Single-residue variants of a nanobody designed against the At2g42465 MATH domain

The target is the MATH domain of the Arabidopsis thaliana MATH domain and coiled-coil domain-containing protein At2g42465.

Target sequence: RKALTLTVTNFSQKSSPINSPPFPSGGCNWYIKFYPKGSADDNYLSLFLSPDDPKSLGLNWKRRANFYFVLLNQSGKELHRTPEIGDQWFCDDSLSWGFPQTLPRKKLLDKIFLDNDRFNIEIYI

Starting nanobody, numbered sequentially along the chain: EVQLVESGGGLVQAGGSLRLSCAASGFPFSLEPMDWYRQAPGKQRVVVASITLLGAAKYSNSVKGRFTISRDNAKNTVYLQMNSLKPEDTAVYYCAAEAILKGDWLFRRYWGQGTQVTVSS

Predicted complex (target, then binder):
């Protein structure tokens, strides 16, 4: 089930990580962490799911989720789909789960895959 | 390997000042927020200051107005300037980061070894 759509605008100009607004799923709030140049600074697009405001959850908090991401252009054409991450625990020692490498950034920049330098990231939980 | 190394702790009289430093390595420091925590004897480790990758700071109510967190991305270092120190500030102070190792699938929380701050009355 689709939980959020994050629209990335002016993609060619984005270099710093982008966080989605928080969204509810399974009784708690989450957000997407998007790294336009990679979480390892390797020019891959990186995507992670994170619990919102984990410092407010108290001691020994735990959350579980199954999820995957889909990247789409503005007309809804699928550009990329990640595998599903299944039944991962989120806690103080495992704060965000995701994909450090989805697509090379260069692939999107070298081709006209994007309408008006924009695309959408959907997360299914 | 993620490493966080704190320094600058010590013994100081009430009303005094100390500046803590935390040298970070093993992850892209400029892409991630950084935190200072402290742990008083017999208490839980608690966050006292946080700084975003762009330099926006947050503080616990107990230190607001007295402590200043800052970062120098060129030196991969985060600082905690502690002014107007009180005996209740006595604790081990820890630098913390959320980081992902190359080839890993998740962000973990990493801690330094800690630096002792003792404030005498």
């Amino acid at each position: 089930r689709k939980a959020l759509t994050l629209t990335v605008t002016n993609f060619s100009q984005k270099s710093s990580p982008i966080n989605s607004p928080p969204f509810p799923s399974g009784g708690c709030n989450w957000y997407i962490k998007f790294y336009p140049k990679g979480s390892a600074d390797d020019n891959y697009l990186s995507l992670f799911l994170s619990p919102d405001d984990p410092k407010s959850l108290g001691l020994n908090w735990k959350r579980r989720a199954n999820f995957y991401f889909v990247l789409l252009n503005q007309s809804g054409k699928e550009l990329h789909r990640t595998p599903e991450i299944g039944d991962q625990w989120f806690c103080d020692d495992s704060l965000s789960w995701g994909f450090p490498q989805t697509l090379p950034r260069k692939k999107l920049l070298d081709k006209i895959f994007l309408d008006n330098d924009r695309f959408n990231i959907e997360i299914y939980i | 390997e993620v490493q966080l190394v704190e320094s600058g702790g010590g013994l100081v009289q009430a009303g005094g000042s100390l500046r803590l430093s935390c040298a970070a390595s093993g992850f892209p420091f400029s892409l991630e927020p950084m935190d200072w925590y402290r742990q008083a004897p017999g208490k839980q480790r608690v966050v006292v200051a946080s700084i975003t990758l762009l330099g926006a700071a947050k503080y616990s109510n107990s230190v607001k107005g007295r402590f200043t967190i800052s970062r120098d991305n060129a030196k991969n270092t985060v600082y905690l300037q502690m002014n107007s120190l009180k005996p209740e500030d006595t604790a081990v102070y820890y630098c913390a980061a959320e980081a992902i190792l190359k080839g890993d699938w998740l962000f973990r929380r990493y801690w330094g070894q800690g630096t002792q701050v003792t404030v005498s009355s």

All structures and binding effects described here come from computer models of the interface, and none has been measured.

The first variant carries p.Arg108Ser in CDR3 of the starting design, which serves as the initial template. Arg108 only grazes target Asp93. The replacement is predicted to destabilize the complex severely, and the template is kept. The variant cannot be placed reliably on the target, so its contacts are unknown. One possibility is that the positive charge of arginine complements the acidic target loop containing Asp92 and Asp93, even with little direct contact.

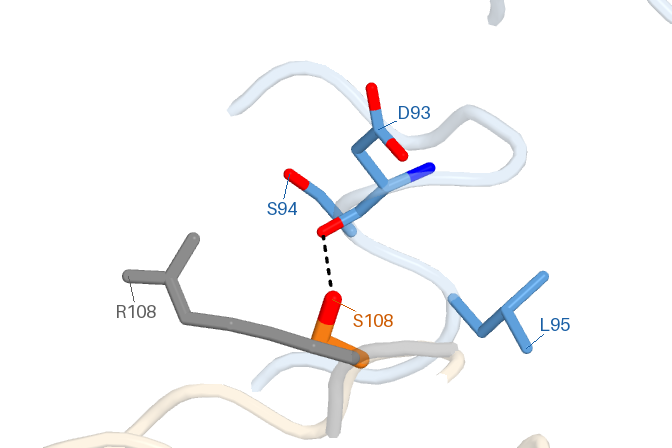
The p.Arg108Ser site, with the old side chain in gray, the new one in orange and target Asp93, Ser94 and Leu95 in blue. Each close-up shows one of several predicted models, with close polar atoms joined by dashes; a bond that most other predictions lack is treated as absent in the text.

The replacement p.Trp105Met alters a CDR3 residue that rests against target Trp97 and shares a backbone hydrogen bond with target Gly98. The predicted effect is positive, and this variant becomes the template. Met105 keeps the hydrogen bond and trades Trp97 for target Ile85, Gly98 and Phe99, while binder Phe107 gains a contact with target Ser39. A flexible, unbranched side chain probably settles into this hydrophobic patch more readily than a rigid indole.

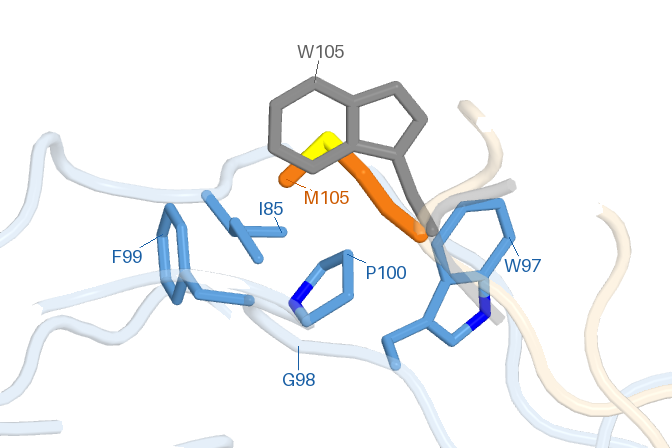
The p.Trp105Met site with target Ile85, Trp97, Gly98, Phe99 and Pro100.

On the Met105 template, p.Phe107Tyr adds a hydroxyl to a CDR3 ring that lies against target Tyr35, Ser39, Phe48 and Ser96. The backbone of Phe107 also hydrogen-bonds to those of target Leu95 and Ser96. This variant is expected to be a much weaker binder and is set aside. Its model gives no dependable binding position, but the enclosed setting of the original ring suggests little room for a hydroxyl, which would also be costly to bury without a partner.

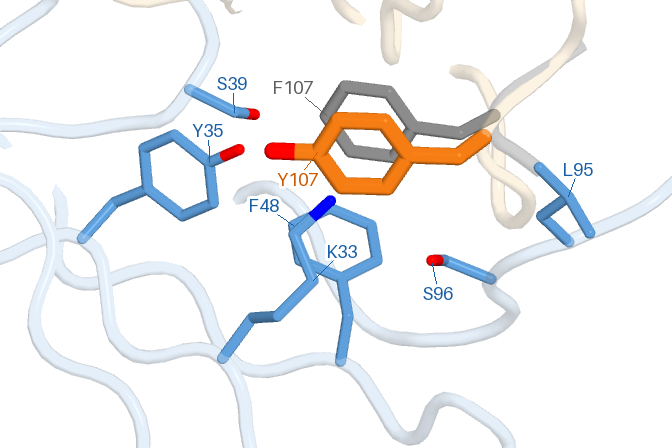
The p.Phe107Tyr variant overlaid on the template's pose, with target Lys33, Tyr35, Ser39, Phe48, Leu95 and Ser96.

Also in CDR3, p.Ile100Phe puts an aromatic ring in place of the branched side chain that contacts target Phe48. The result is a large predicted loss, so Ile100 stays. How the variant would dock is uncertain. Both residues are hydrophobic, which suggests that the site depends on the size and shape of isoleucine as well as its nonpolar character.

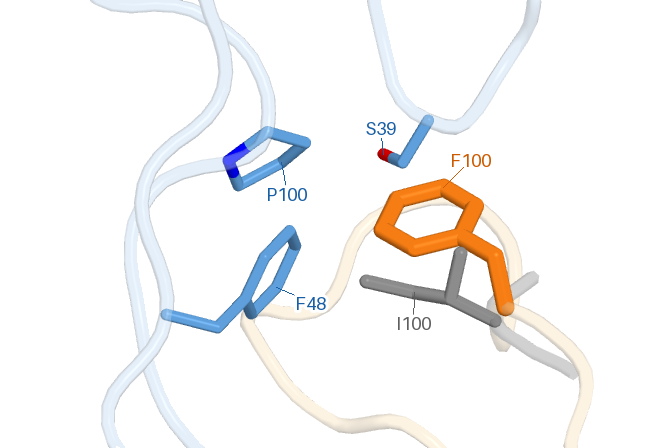
The p.Ile100Phe site with target Ser39, Phe48 and Pro100.

With p.Phe107Val, a small aliphatic group replaces the ring seated among target Tyr35, Ser39, Phe48 and Ser96. The change is expected to hurt greatly and is not adopted. No trustworthy arrangement of the complex emerges. Valine suits an extended backbone, but it is probably too short to fill the space that phenylalanine occupies.

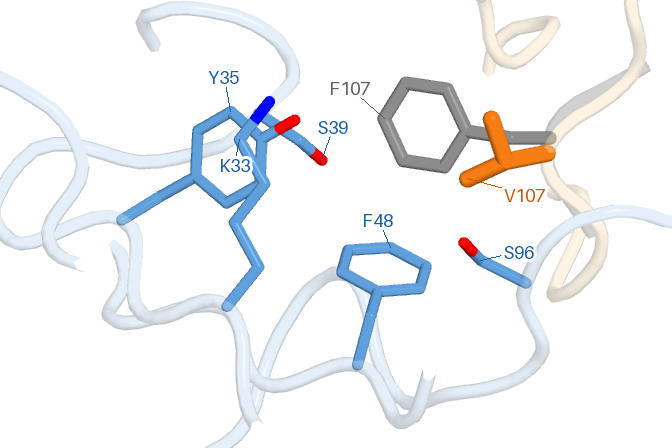
The p.Phe107Val site with target Lys33, Tyr35, Ser39, Phe48 and Ser96.

The replacement p.Arg108Ser recurs on the Met105 template, where Arg108 lightly brushes target Asp93 and Ser94. The predicted effect is again strongly negative, and arginine is retained. This time the model shows Ser108 forming a hydrogen bond to the backbone of target Asp93. That bond apparently cannot make up for what arginine supplies, which may be longer-range attraction to the acidic loop.

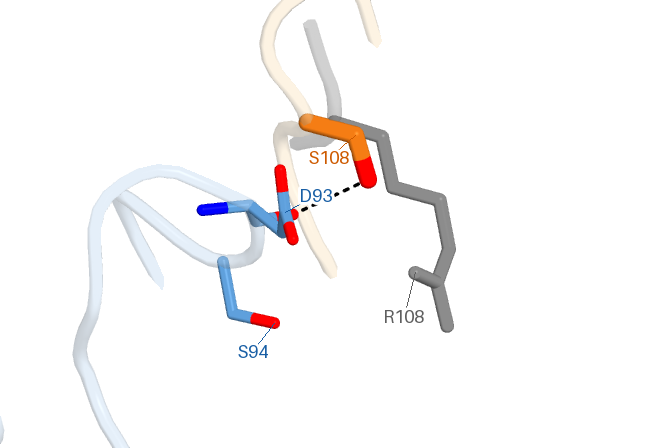
The p.Arg108Ser site with target Asp93 and Ser94.

In p.Phe107Trp, a fused double ring replaces the phenyl group that meets target Tyr35, Ser39, Phe48 and Ser96. This is predicted to destabilize the complex sharply, leaving the template unchanged. The variant has no well-defined binding mode, and the indole is likely too bulky. Taken with tyrosine and valine, it points to a pocket closely matched to phenylalanine.

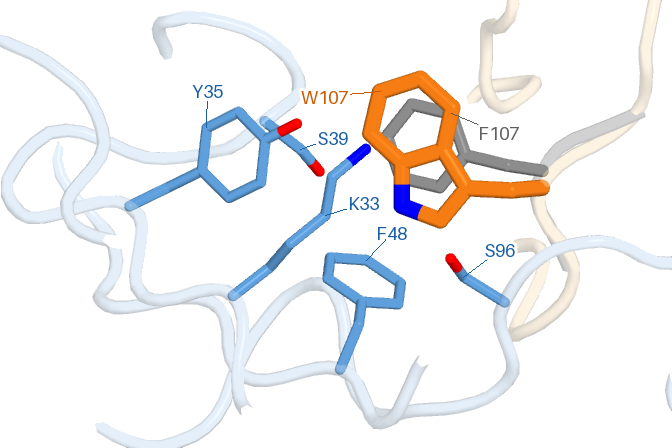
The p.Phe107Trp site with target Lys33, Tyr35, Ser39, Phe48 and Ser96.

The variant p.Ile100Asp introduces a carboxylate where isoleucine leans on target Phe48. It is expected to be a far weaker binder and is dropped. Its placement is too uncertain to yield contacts, although stripping water from a charge beside an aromatic ring is generally unfavorable. The phenylalanine and aspartate results both fit a need for a compact, nonpolar side chain here.

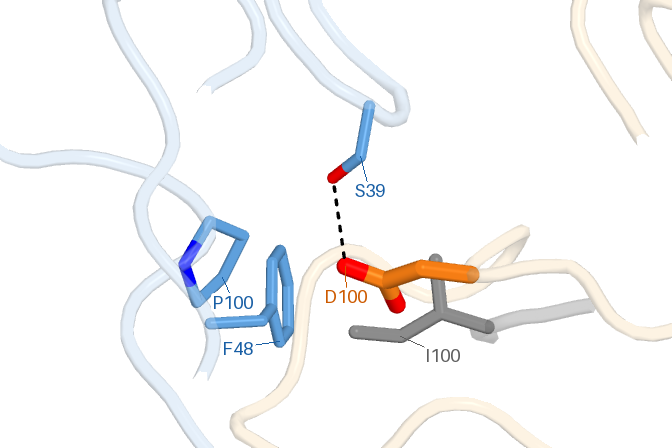
The p.Ile100Asp site with target Ser39, Phe48 and Pro100.

In CDR2, p.Leu53Asn exchanges a leucine lying against target Pro17 for a polar residue of similar size. The replacement is predicted to stabilize the complex and joins Met105 in the template. Asn53 makes only glancing contact with target Ser16 and Pro17, and binder Phe107 loses its contact with target Ser39. These changes do not explain the gain, though an amide may be better suited than leucine to a partly exposed edge of the interface.

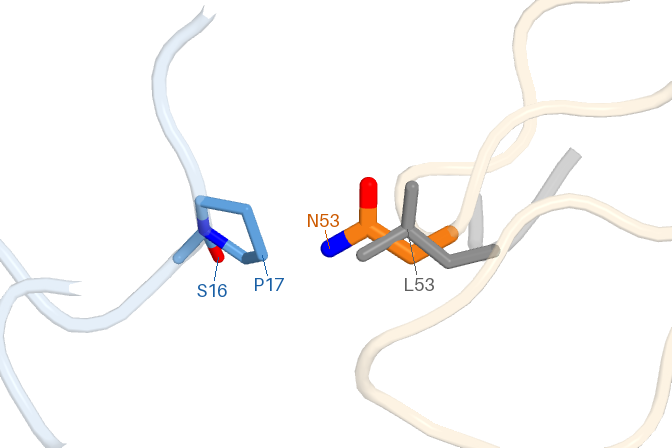
The p.Leu53Asn site with target Ser16 and Pro17.

The replacement p.Asp104Ser removes a negative charge from a CDR3 position that scarcely reaches target Pro100. It brings a predicted gain, and the template now carries Asn53, Ser104 and Met105. Ser104 has the same marginal contact, so direct interactions offer no explanation. A small neutral residue might ease the conformation of the loop or lower the cost of bringing it near the target.

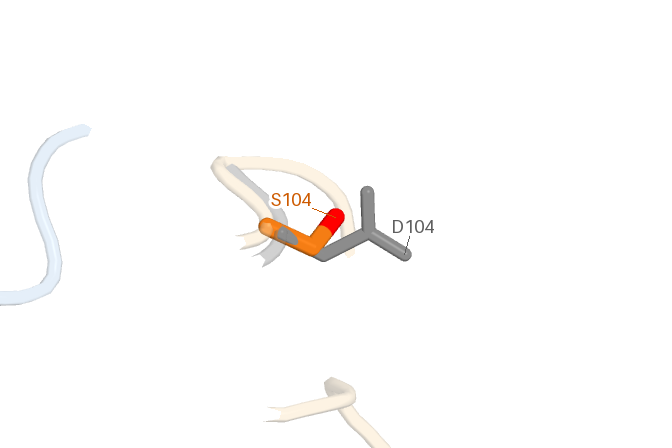
The p.Asp104Ser site, with no target residue close enough to be drawn.

In this template, Arg108 sits at the fringe of target Asp93 and Leu95, and p.Arg108Tyr replaces it with a large neutral ring. A large predicted loss follows, and the variant is discarded. Tyr108 only skims target Asp93 and Ser94. Elsewhere, binder Asp35 and Ser50 lose their salt bridge and hydrogen bond, respectively, to target Lys55, and binder Arg109 loses its salt bridge to target Asp92. Since neither a small nor a large neutral residue substitutes for it, Arg108 may use its charge to hold the nanobody in an orientation that supports these polar pairs.

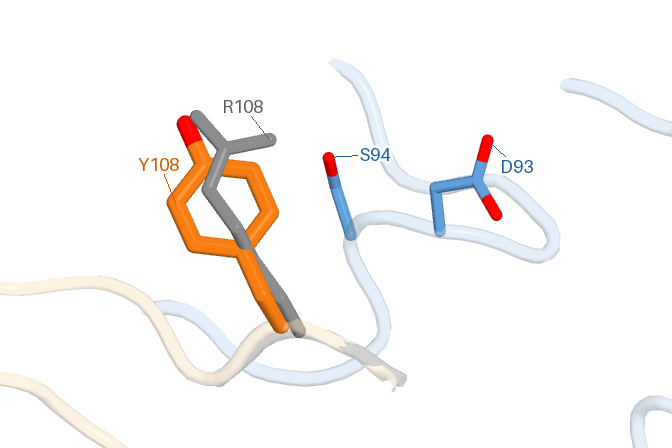
The p.Arg108Tyr site with target Asp93 and Ser94.

At the adjacent CDR3 position, p.Arg109Asn shortens a side chain that forms a salt bridge with target Asp92 and lies along target Leu95. The change is expected to hurt, so Arg109 remains. Asn109 still contacts Leu95 and hydrogen-bonds to the backbone of Asp92, but this neutral interaction is probably worth less than the charge pair.

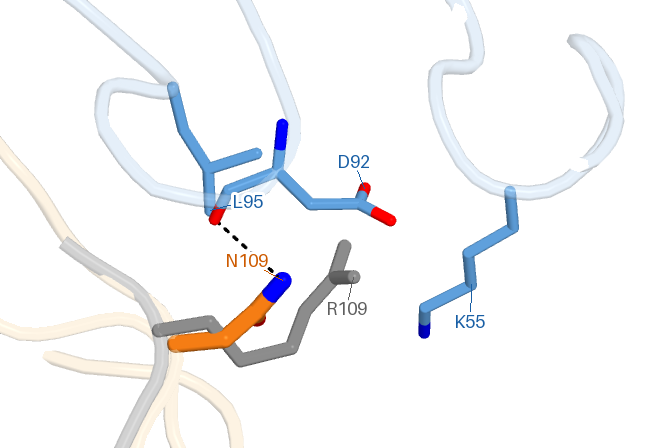
The p.Arg109Asn site with target Lys55, Asp92 and Leu95.

The variant p.Arg109Ile places a hydrophobic residue where the same arginine engages target Asp92 and Leu95. Its predicted effect is negative, and it is not carried forward. Ile109 preserves the Leu95 contact but offers nothing to Asp92. Both replacements at this position keep the packing and give up the salt bridge, making the bridge the likely source of the advantage of arginine.

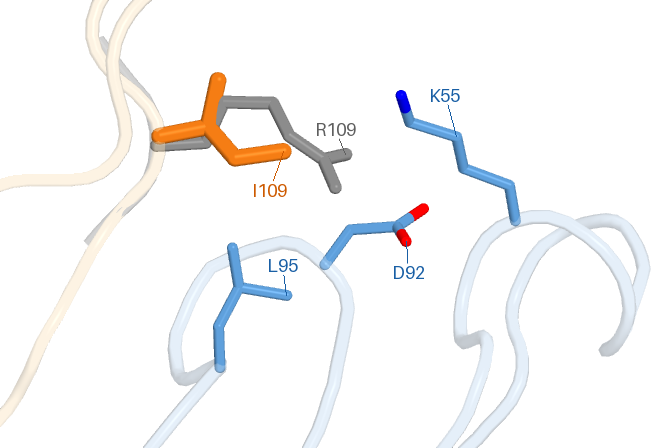
The p.Arg109Ile site with target Lys55, Asp92 and Leu95.

In CDR1, p.Pro28Ser replaces a proline that touches target Ala40. Predicted binding is essentially unchanged, and the template keeps Pro28. Ser28 forms a hydrogen bond to the backbone of target Ser39 in place of the Ala40 contact, which may be a roughly even exchange.

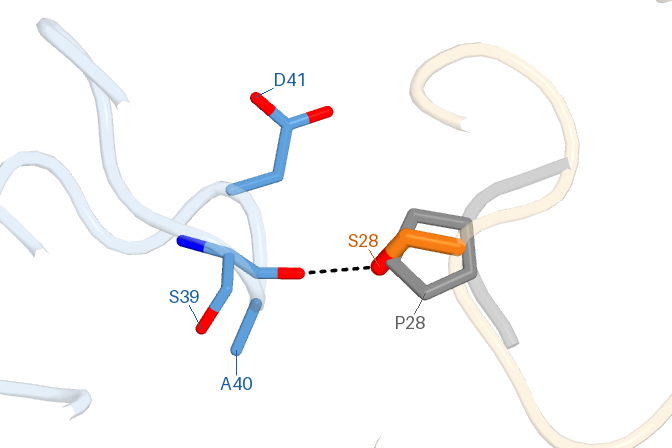
The p.Pro28Ser site with target Ser39, Ala40 and Asp41.

The replacement p.Pro28Tyr puts a much larger side chain where proline meets target Ala40. It is expected neither to help nor to hurt appreciably, and the template stands. Tyr28 also rests on Ala40, while binder Leu31 loses contact with target Pro17. The similar outcomes for proline, serine and tyrosine suggest a tolerant position at the rim of the interface.

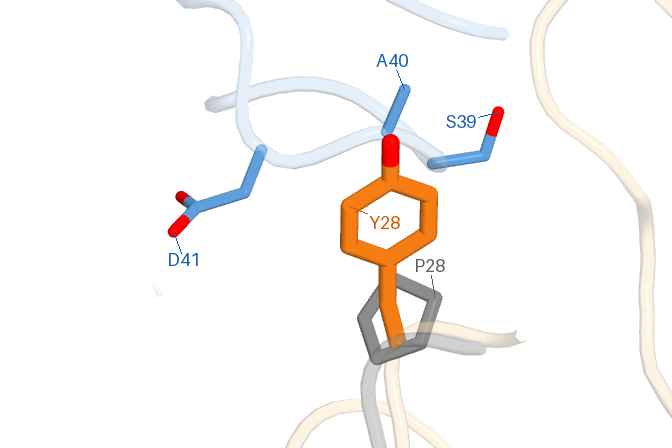
The p.Pro28Tyr site with target Ser39, Ala40 and Asp41.

The best design of the series combines p.Leu53Asn, p.Asp104Ser and p.Trp105Met. It is expected to be a much stronger binder than the starting nanobody, and its interface is modelled with moderate confidence.

Final sequence: EVQLVESGGGLVQAGGSLRLSCAASGFPFSLEPMDWYRQAPGKQRVVVASITNLGAAKYSNSVKGRFTISRDNAKNTVYLQMNSLKPEDTAVYYCAAEAILKGSMLFRRYWGQGTQVTVSS

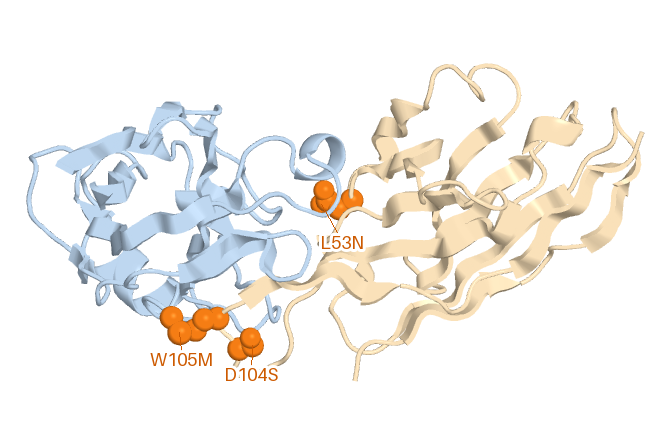
The whole final complex, with the target in pale blue, the binder in pale orange and the side chains of binder Asn53, Ser104 and Met105 as orange spheres.

The predictions favor a binder whose CDR3 pairs its backbone with the target strand running from Ser94 to Phe99 and presents closely fitting hydrophobic side chains. These are phenylalanine at 107 against target Tyr35 and Phe48, isoleucine at 100 against Phe48, and a flexible methionine at 105 reaching target Ile85 and Phe99. Arginine is preferred at both 108 and 109, near the target's acidic Asp92 and Asp93, although only Arg109 forms a salt bridge. At the margins, neutral polar residues are favored at 53 and 104, and position 28 accepts varied side chains. The final model also pairs binder Leu31 and Glu32 with target Tyr35, binder Asp35 and Ser50 with target Lys55, and binder Glu98 and Leu106 with the target strand, but no variant tests these positions. The predictions argue against enlarging or shrinking Phe107, placing a ring or a negative charge at 100, and removing either arginine, however sparse the contacts of Arg108 appear.